Tuning a minibinder against an anti-anti-sigma factor

The starting design was a 93-residue minibinder, modelled against a strand and a neighbouring helix of an anti-anti-sigma factor from Actinomycetes. Every structure and outcome here was computed, and none was measured in an experiment.

The target sequence: MIPNQRQSLHVTLTRPQRDTTIVHLAGDLDDRSLSALEELLTHRLRSCLRTVVVDLTELAYLSPRASDLLTRQAGQASRYHTHLVILPHTPIPDIHHTAQAPISALP

The starting binder: MSEEERRLIEEVQREIREIMREYGMERYALVYIEEYAGGKTLVLEFRRELRKEPRKLAAFLAALKRLLRRYRDRFDSAIRIDDNPQIYLYPKR

Structure prediction before any mutation:
Amino acid sequence: MIPNQRQSLHVTLTRPQRDTTIVHLAGDLDDRSLSALEELLTHRLRSCLRTVVVDLTELAYLSPRASDLLTRQAGQASRYHTHLVILPHTPIPDIHHTAQAPISALP
Amino acid sequence: MSEEERRLIEEVQREIREIMREYGMERYALVYIEEYAGGKTLVLEFRRELRKEPRKLAAFLAALKRLLRRYRDRFDSAIRIDDNPQIYLYPKR
Repeated sequence: MIPNQRQSLHVTLTRPQRDTTIVHLAGDLDDRSLSALEELLTHRLRSCLRTVVVDLTELAYLSPRASDLLTRQAGQASRYHTHLVILPHTPIPDIHHTAQAPISALP
Repeated sequence: MSEEERRLIEEVQREIREIMREYGMERYALVYIEEYAGGKTLVLEFRRELRKEPRKLAAFLAALKRLLRRYRDRFDSAIRIDDNPQIYLYPKR
């Protein structure tokens, strides 16, 4: 049986480069933290950053409202001259986890 | 980074989240770890709309102040004000 407990949202920010921030999310992303996350992302998109990455690959739960928020943010990112990249949840890698491009690799 | 430092950061982060939940602050703030150049900083970032809730803010800040006093020998702190206020907690060496 999978436990039916709600996890808190866990957030980590990394800066692989001066102009790039990665927002790593784990646990549950739902209405409890959604507005605060929205403001965090908006401030990063308005900043001097060229790229903001939202990493959902370790997220346990993504609510529909949170998914809608991230889609809207991505659609608006070009107005701030900032690239918003979203990394979706990825299946657990195995020995065949090489070079297979997802759908975005084809125009 | 040392295992002791990692455990300390995670412990304080968990305590802050518990205070946030107790005071209804989850929609007004995020606590997160920021990593850059091999260092880790614990950050508490507030929404601007929090100033519309002065009693909630005051109660939360009192609880947070008590927590930070318990850890004063373990962290240096700074307040940064951009669009949103931020409290930065830097583990001491």

The binder's first strand ran alongside the target's, with I33 and E35 making backbone hydrogen bonds to target V11, L13 and R15. From that same binder strand, L30 rested on target A36, L37 and L40, and Y32 on target V11, L13 and L40. The contacts further along the target helix were more polar: binder E45 paired with target R44, binder R47 and R48 engaged target E39, and binder N84 reached target E39 and H43.

The first mutant combined Q13R, E49D and Y88H, which left the design a stronger predicted binder. The glutamine in the binder's first helix had only grazed target V11, whereas the longer arginine lay against target H10. Positions 49 and 88 made no lasting contact in either form, so Q13R was the plausible contributor, though it was not tested alone. Two backbone hydrogen bonds, to target R32 and R15, were lost. All three substitutions were carried forward.

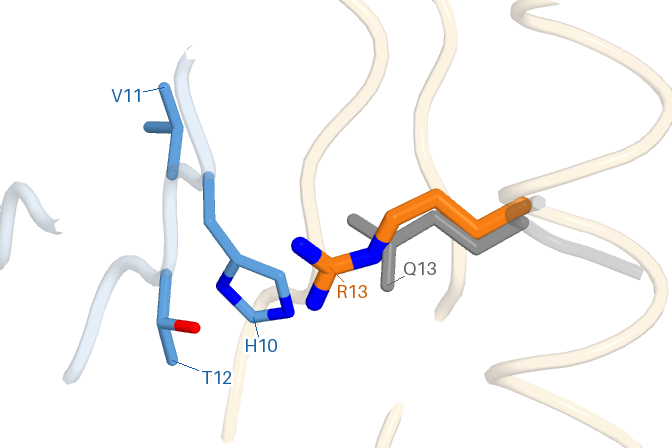
Q13R beside target H10, V11 and T12, with the old side chain in gray, the new one in orange and target residues in blue. In every panel, a dashed line is a polar contact in that particular model; the text follows the consensus of the predictions, so the two can differ.

After E34Y, E35Y and E45I, the binder showed a loss in predicted affinity relative to the best design so far. The tyrosines kept the glutamates' contacts along the target strand and added hydrogen bonds to target R15. I45 exchanged a salt bridge with target R44 for packing against target L40 and H43, and binder Y32 also lost its bond to that arginine. With gains as well as losses, the contacts did not clearly explain the result.

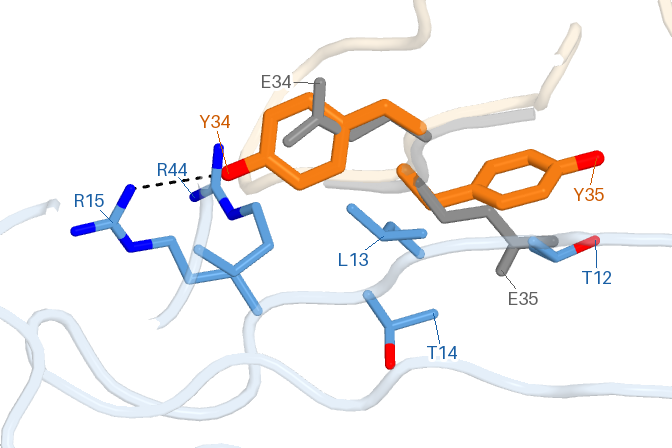
E35Y and E34Y with target T12, L13, T14, R15 and R44.

Against the best design so far, R27D, E34R and E35Q were predicted to lose heavily on binding. The binder could no longer be placed reliably on the target. Its two glutamates had lain along target T12 to T14, while its R27 had brushed the start of the target helix. Two charge reversals may have upset the electrostatic match, but no single substitution could be blamed.

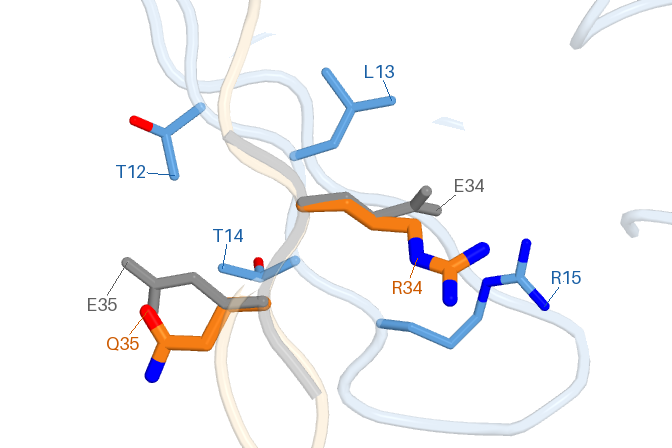
E35Q and E34R laid onto the earlier design's pose, near target T12, L13, T14 and R15.

E26H with E35S left a much weaker predicted binder, with no dependable binding position. Binder E26 had only skimmed target R32, S33 and A36, but binder E35 had covered target T12 and T14. Serine can make the same backbone hydrogen bond, though its short side chain may have offered those threonines too little surface.

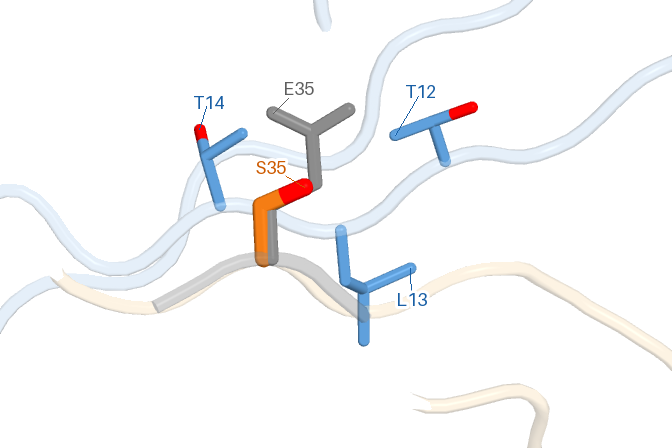
E35S beside target T12, L13 and T14.

After Y36E, R47K and R48W, predicted affinity fell sharply and the binder's placement became uncertain. In the loop after the binder's second strand, R47 had lain across target S35, A36 and E39, and R48 had formed a salt bridge with that glutamate. Tryptophan cannot supply the charge, which may have mattered more than the change to binder Y36, barely within reach of target R15.

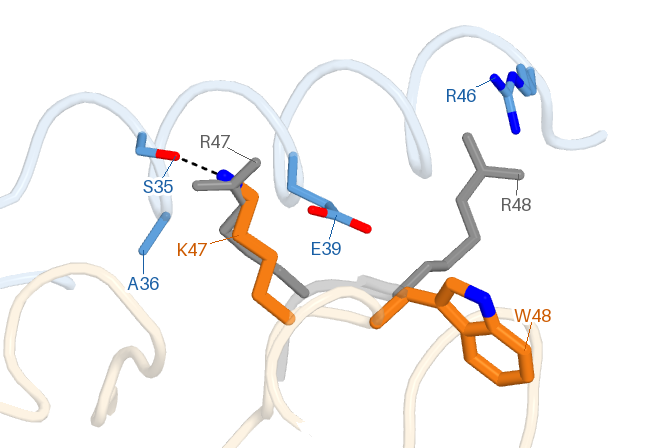
R47K and R48W with target S35, A36, E39 and R46.

The mutant carrying Y32E, E34L and N84S lost by a wide margin on computed binding, and yielded no trustworthy complex. Binder E34 had touched target L13, and binder N84 target H43. The likeliest trouble was Y32E, which put a charge where an aromatic ring had covered target V11, L13 and L40. Burying a carboxylate against such hydrophobic side chains is usually costly.

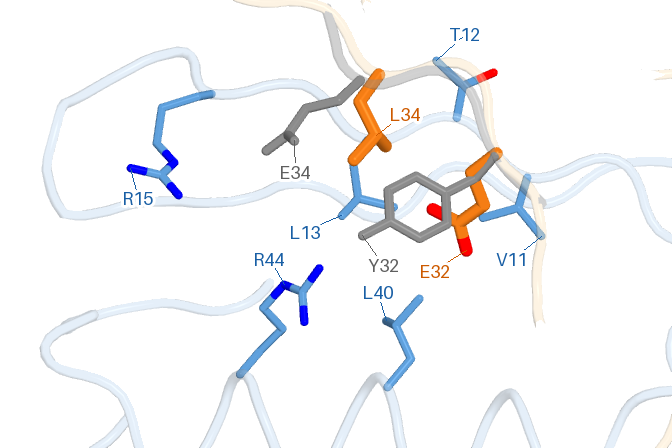
Y32E and E34L laid onto the earlier design's pose, near target V11, L13, L40 and R44.

E45F and R80H made the design a much stronger predicted binder. On the binder's second strand, F45 gave up the salt bridge to target R44 and settled against target E39, L40 and H43. Binder E34 took over the pairing with that arginine, and binder N84 gained a hydrogen bond to target E39. Position 80 stayed off the interface, so the gain probably came from a broad ring covering the target helix while the salt bridge was replaced. Both substitutions were kept.

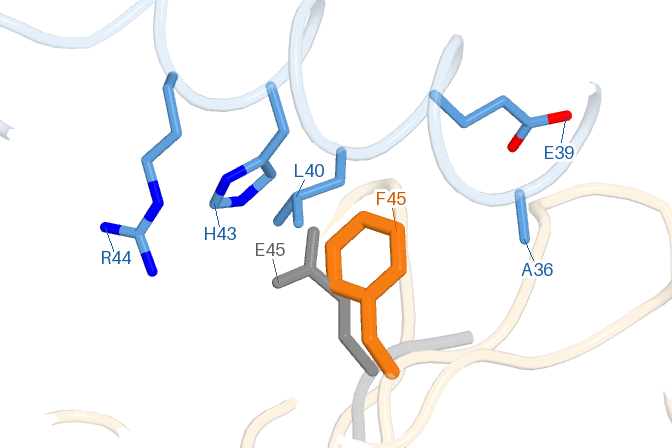
E45F with target A36, E39, L40, H43 and R44.

After R17F, D82E and N84G, modelled affinity dropped below that of the best design so far. F17 traded a hydrogen bond to the backbone of target L9 for contact with target S8. Binder D82 and N84 had both engaged target H43, with the asparagine also bonding to target E39, and neither replacement held on to the target. Binder D83 lost a salt bridge to target R46 too, suggesting a cost to releasing this whole loop.

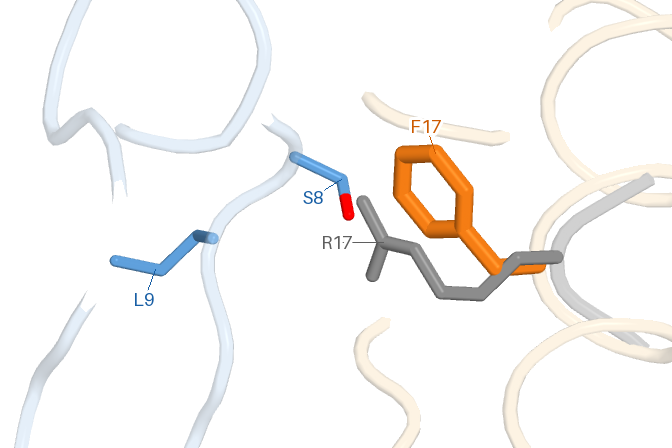
R17F beside target S8 and L9.

Against the best design so far, I33S, R47N and D82Y tied on predicted binding and were not adopted. Binder S33 preserved the backbone pairing and hydrogen-bonded to target T12. Binder N47 lost the salt bridge to target E39 but still touched it, and bonded to target S35, while binder Y82 let go of target H43. The new hydrogen bonds, including those from binder E10 and R13 to target H10, may have offset the losses.

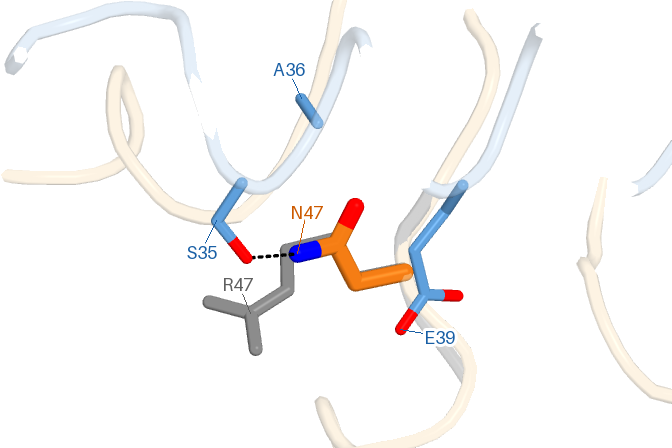
R47N with target S35, A36 and E39.

R13P, V31L and I33M left an equally good predicted binder, so the best design so far stood. Proline removed what had become a faint contact with target H10 to T12, and position 31 only grazed target V11 with either side chain. Binder M33 stopped packing against target T12 but kept the backbone bonds to target V11 and L13. Position 33 therefore seemed to contribute mainly through its main chain.

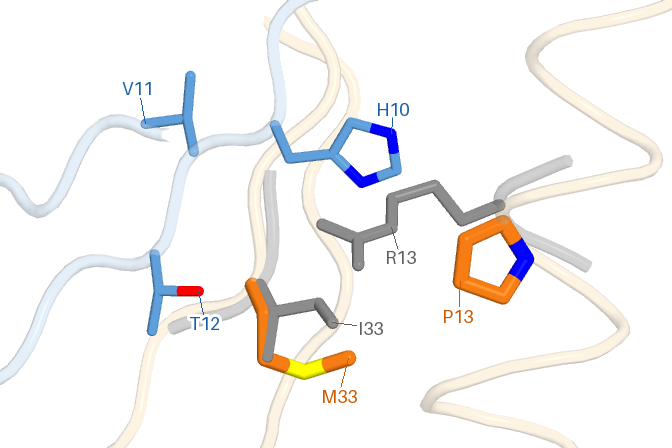
I33M and R13P near target H10, V11 and T12.

After A29D, E34A and R47M, the binder showed a large loss in predicted affinity and had no well-defined position on the target. The substitutions removed the charges that had paired binder E34 with target R44 and binder R47 with target E39. They also put an aspartate near the nonpolar target A36. Any of these could have contributed.

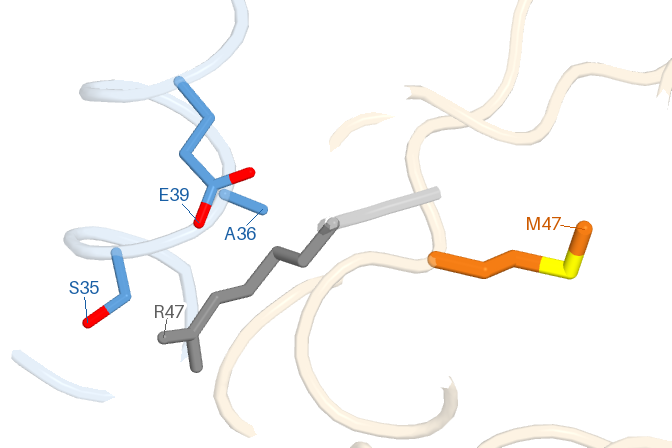
R47M laid onto the earlier design's pose, near target S35, A36 and E39.

R48A, S77V and Q86P were expected to lose badly on binding, and no reliable complex emerged. Alanine removed the charge with which binder R48 had gripped target E39. Binder S77 had been off the interface and binder Q86 had scarcely reached target H43, but a proline in the fourth strand could have disturbed the binder's own fold.

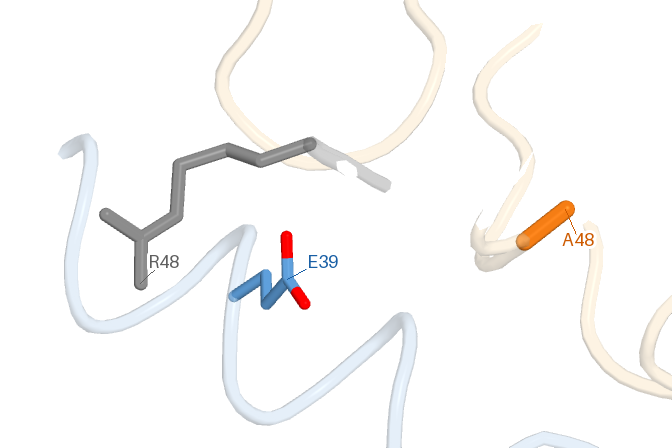
R48A laid onto the earlier design's pose, beside target E39.

L30I with R47L left a weaker predicted binder. I30 kept contact with target V11 and A36 but no longer reached target L37 and L40. Binder L47 covered the same residues as the arginine without its salt bridge to target E39, and the bridge from binder E34 to target R44 also disappeared. Thinner packing and lost charge pairing were both plausible causes.

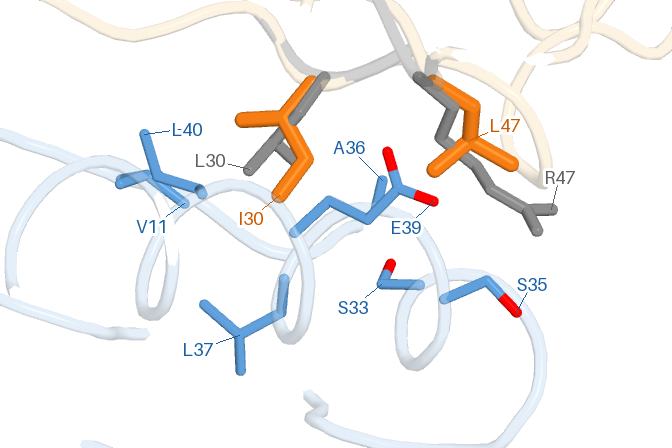
L30I and R47L with target V11, S35, A36, L37, E39 and L40.

After R17Q, R27P and L30I, the binder gained predicted affinity over the best design so far. Its R27 had made only glancing contacts, whereas P27 formed a backbone hydrogen bond with target A36. This time binder I30 reached target V11, A36, L37 and L40, perhaps because proline stiffened the preceding loop in a suitable shape. In the binder's first helix, Q17 touched target S8 instead of bonding to target L9, and E10 and R13 bonded to target H10. Binder Y32 and E34 lost their links to target R44. The credit could not be divided, and all three substitutions were carried forward.

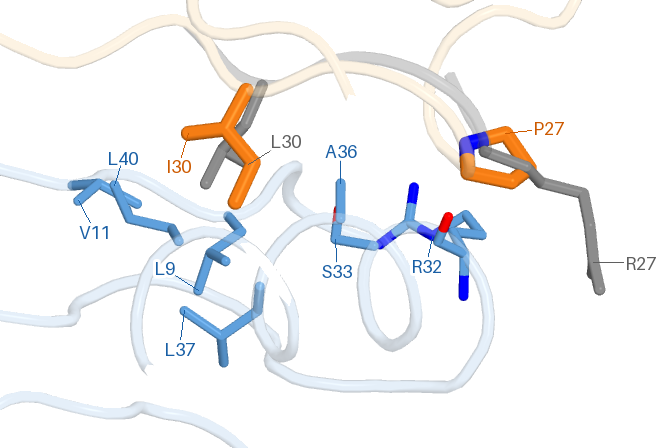
L30I and R27P with target V11, R32, A36, L37 and L40.

Against the best design so far, E10I, Q17N and A29E lost heavily on modelled binding, leaving the binder's placement unresolved. Isoleucine could not reproduce the side-chain hydrogen bond from binder E10 to target H10, and asparagine shortened the residue resting on target S8. Like A29D, A29E put an acid where a small alanine had brushed target A36, though neither was tried alone.

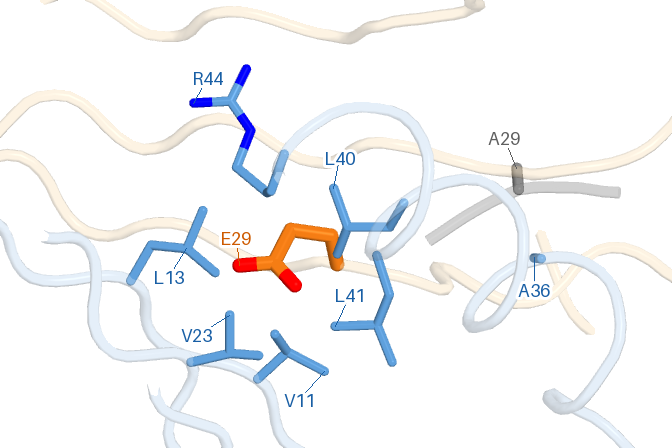
A29E laid onto the earlier design's pose, near target V11, L13, A36, L40 and R44.

I30H and D83Q made the design a much weaker predicted binder. H30 hydrogen-bonded to the backbone of target S33 and L37 but gave up target V11 and L40, and binder P27 lost its bond to target A36. Binder Q83 reduced a salt bridge with target R46 to a hydrogen bond. The new polar contacts apparently could not replace a hydrophobic side chain spanning the target's strand and helix.

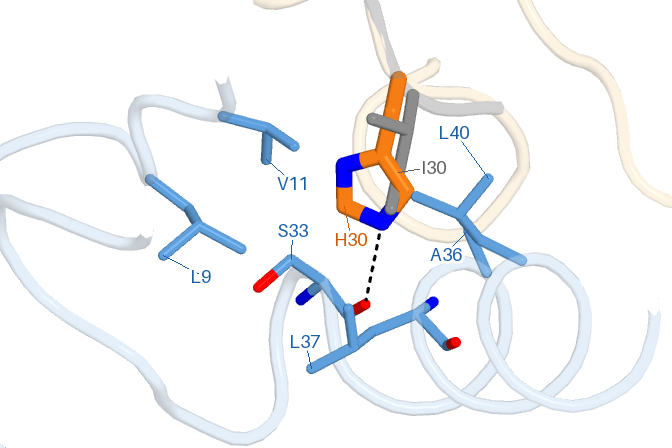
I30H with target V11, S33, A36, L37 and L40.

After I30L and F45L, predicted affinity declined. Binder L30 no longer touched target A36, and both the bond from binder P27 to that alanine and the salt bridge from binder R47 to target E39 were lost. Binder L45 met target E39, L40 and H43 just as phenylalanine had, though perhaps over less surface. Keeping both positions hydrophobic was not enough, which suggested that shape mattered too.

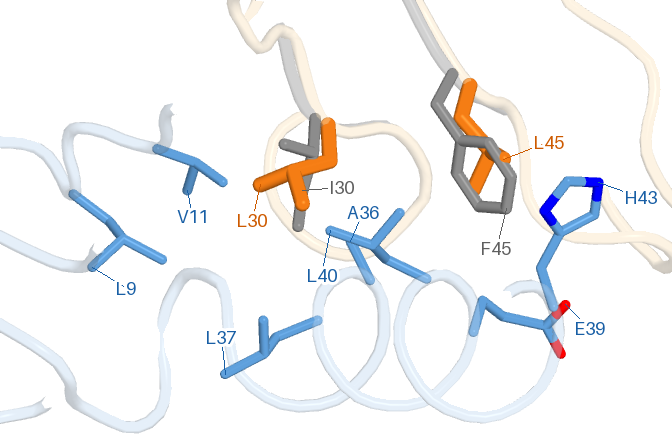
I30L and F45L with target V11, A36, L37, E39, L40 and H43.

P27T, Y32W and R47Y fell far behind the best design so far on computed binding. T27 lost the backbone bond to target A36 and only skimmed target S35. Binder W32 and Y47 kept their predecessors' packing partners, but tyrosine could not form the salt bridge to target E39. Binder I30 also came away from target L37 and L40, so the bulky rings or the altered loop may have shifted how the binder sat.

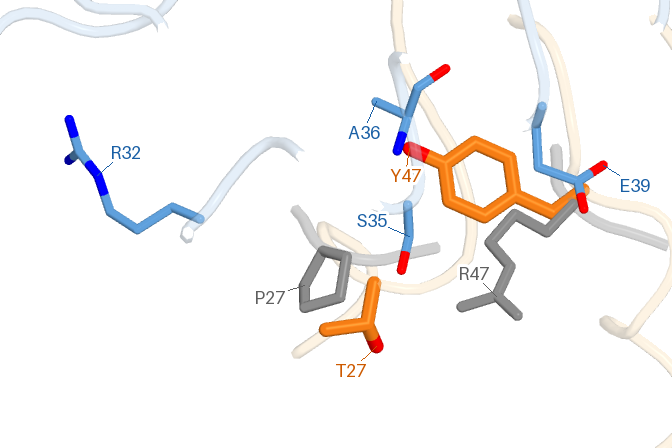
R47Y and P27T with target R32, S35, A36 and E39.

I30E and E34R left a far weaker predicted binder that could not be positioned with confidence. Glutamate brought a charge to the hydrophobic patch of target V11, A36, L37 and L40, the likelier source of harm. Binder E34 had only lightly touched target L13, although an arginine there might also have been repelled by target R44.

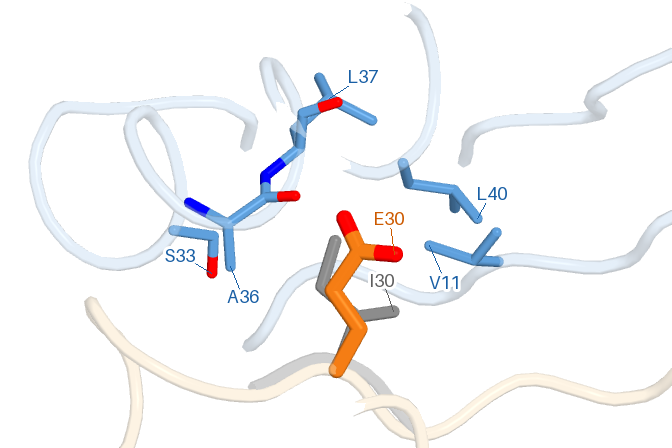
I30E laid onto the earlier design's pose, near target V11, A36, L37 and L40.

The best design overall carried Q13R, R17Q, R27P, L30I, E45F, E49D, R80H and Y88H. It was predicted to bind far better than the starting design, with a confidently modelled interface.

Its sequence: MSEEERRLIEEVRREIQEIMREYGMEPYAIVYIEEYAGGKTLVLFFRRDLRKEPRKLAAFLAALKRLLRRYRDRFDSAIHIDDNPQIHLYPKR

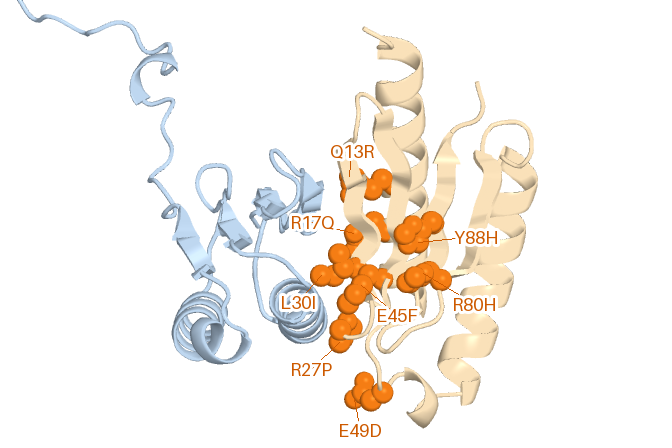
The final complex, with the target in pale blue, the binder in pale orange and side chains that differ from the start as orange spheres.

For this target, the predictions favored a binder strand paired with the backbone of target V11 and L13, next to hydrophobic cover for target V11, L13, A36, L37 and L40. Binder I30 and Y32 supplied that cover, with isoleucine doing well in the company of P27, and the aromatic F45 extended it to target H43. Binder position 33 tolerated serine or methionine with its backbone bonds intact, whereas every mutant that replaced binder E34 or E35 fared worse, always alongside other changes.

Around this core, the predictions favored polar partners: binder R47, R48 and N84 at target E39, binder D83 at target R46, and binder E10 and R13 at target H10. Among the replacements for R47, only the hydrogen-bonding asparagine appeared in a mutant that held level. The changes to avoid, as far as combined substitutions could show, were acids at binder positions 29, 30 and 32, histidine at 30, and removing positive charge near target E39 without supplying a new polar contact.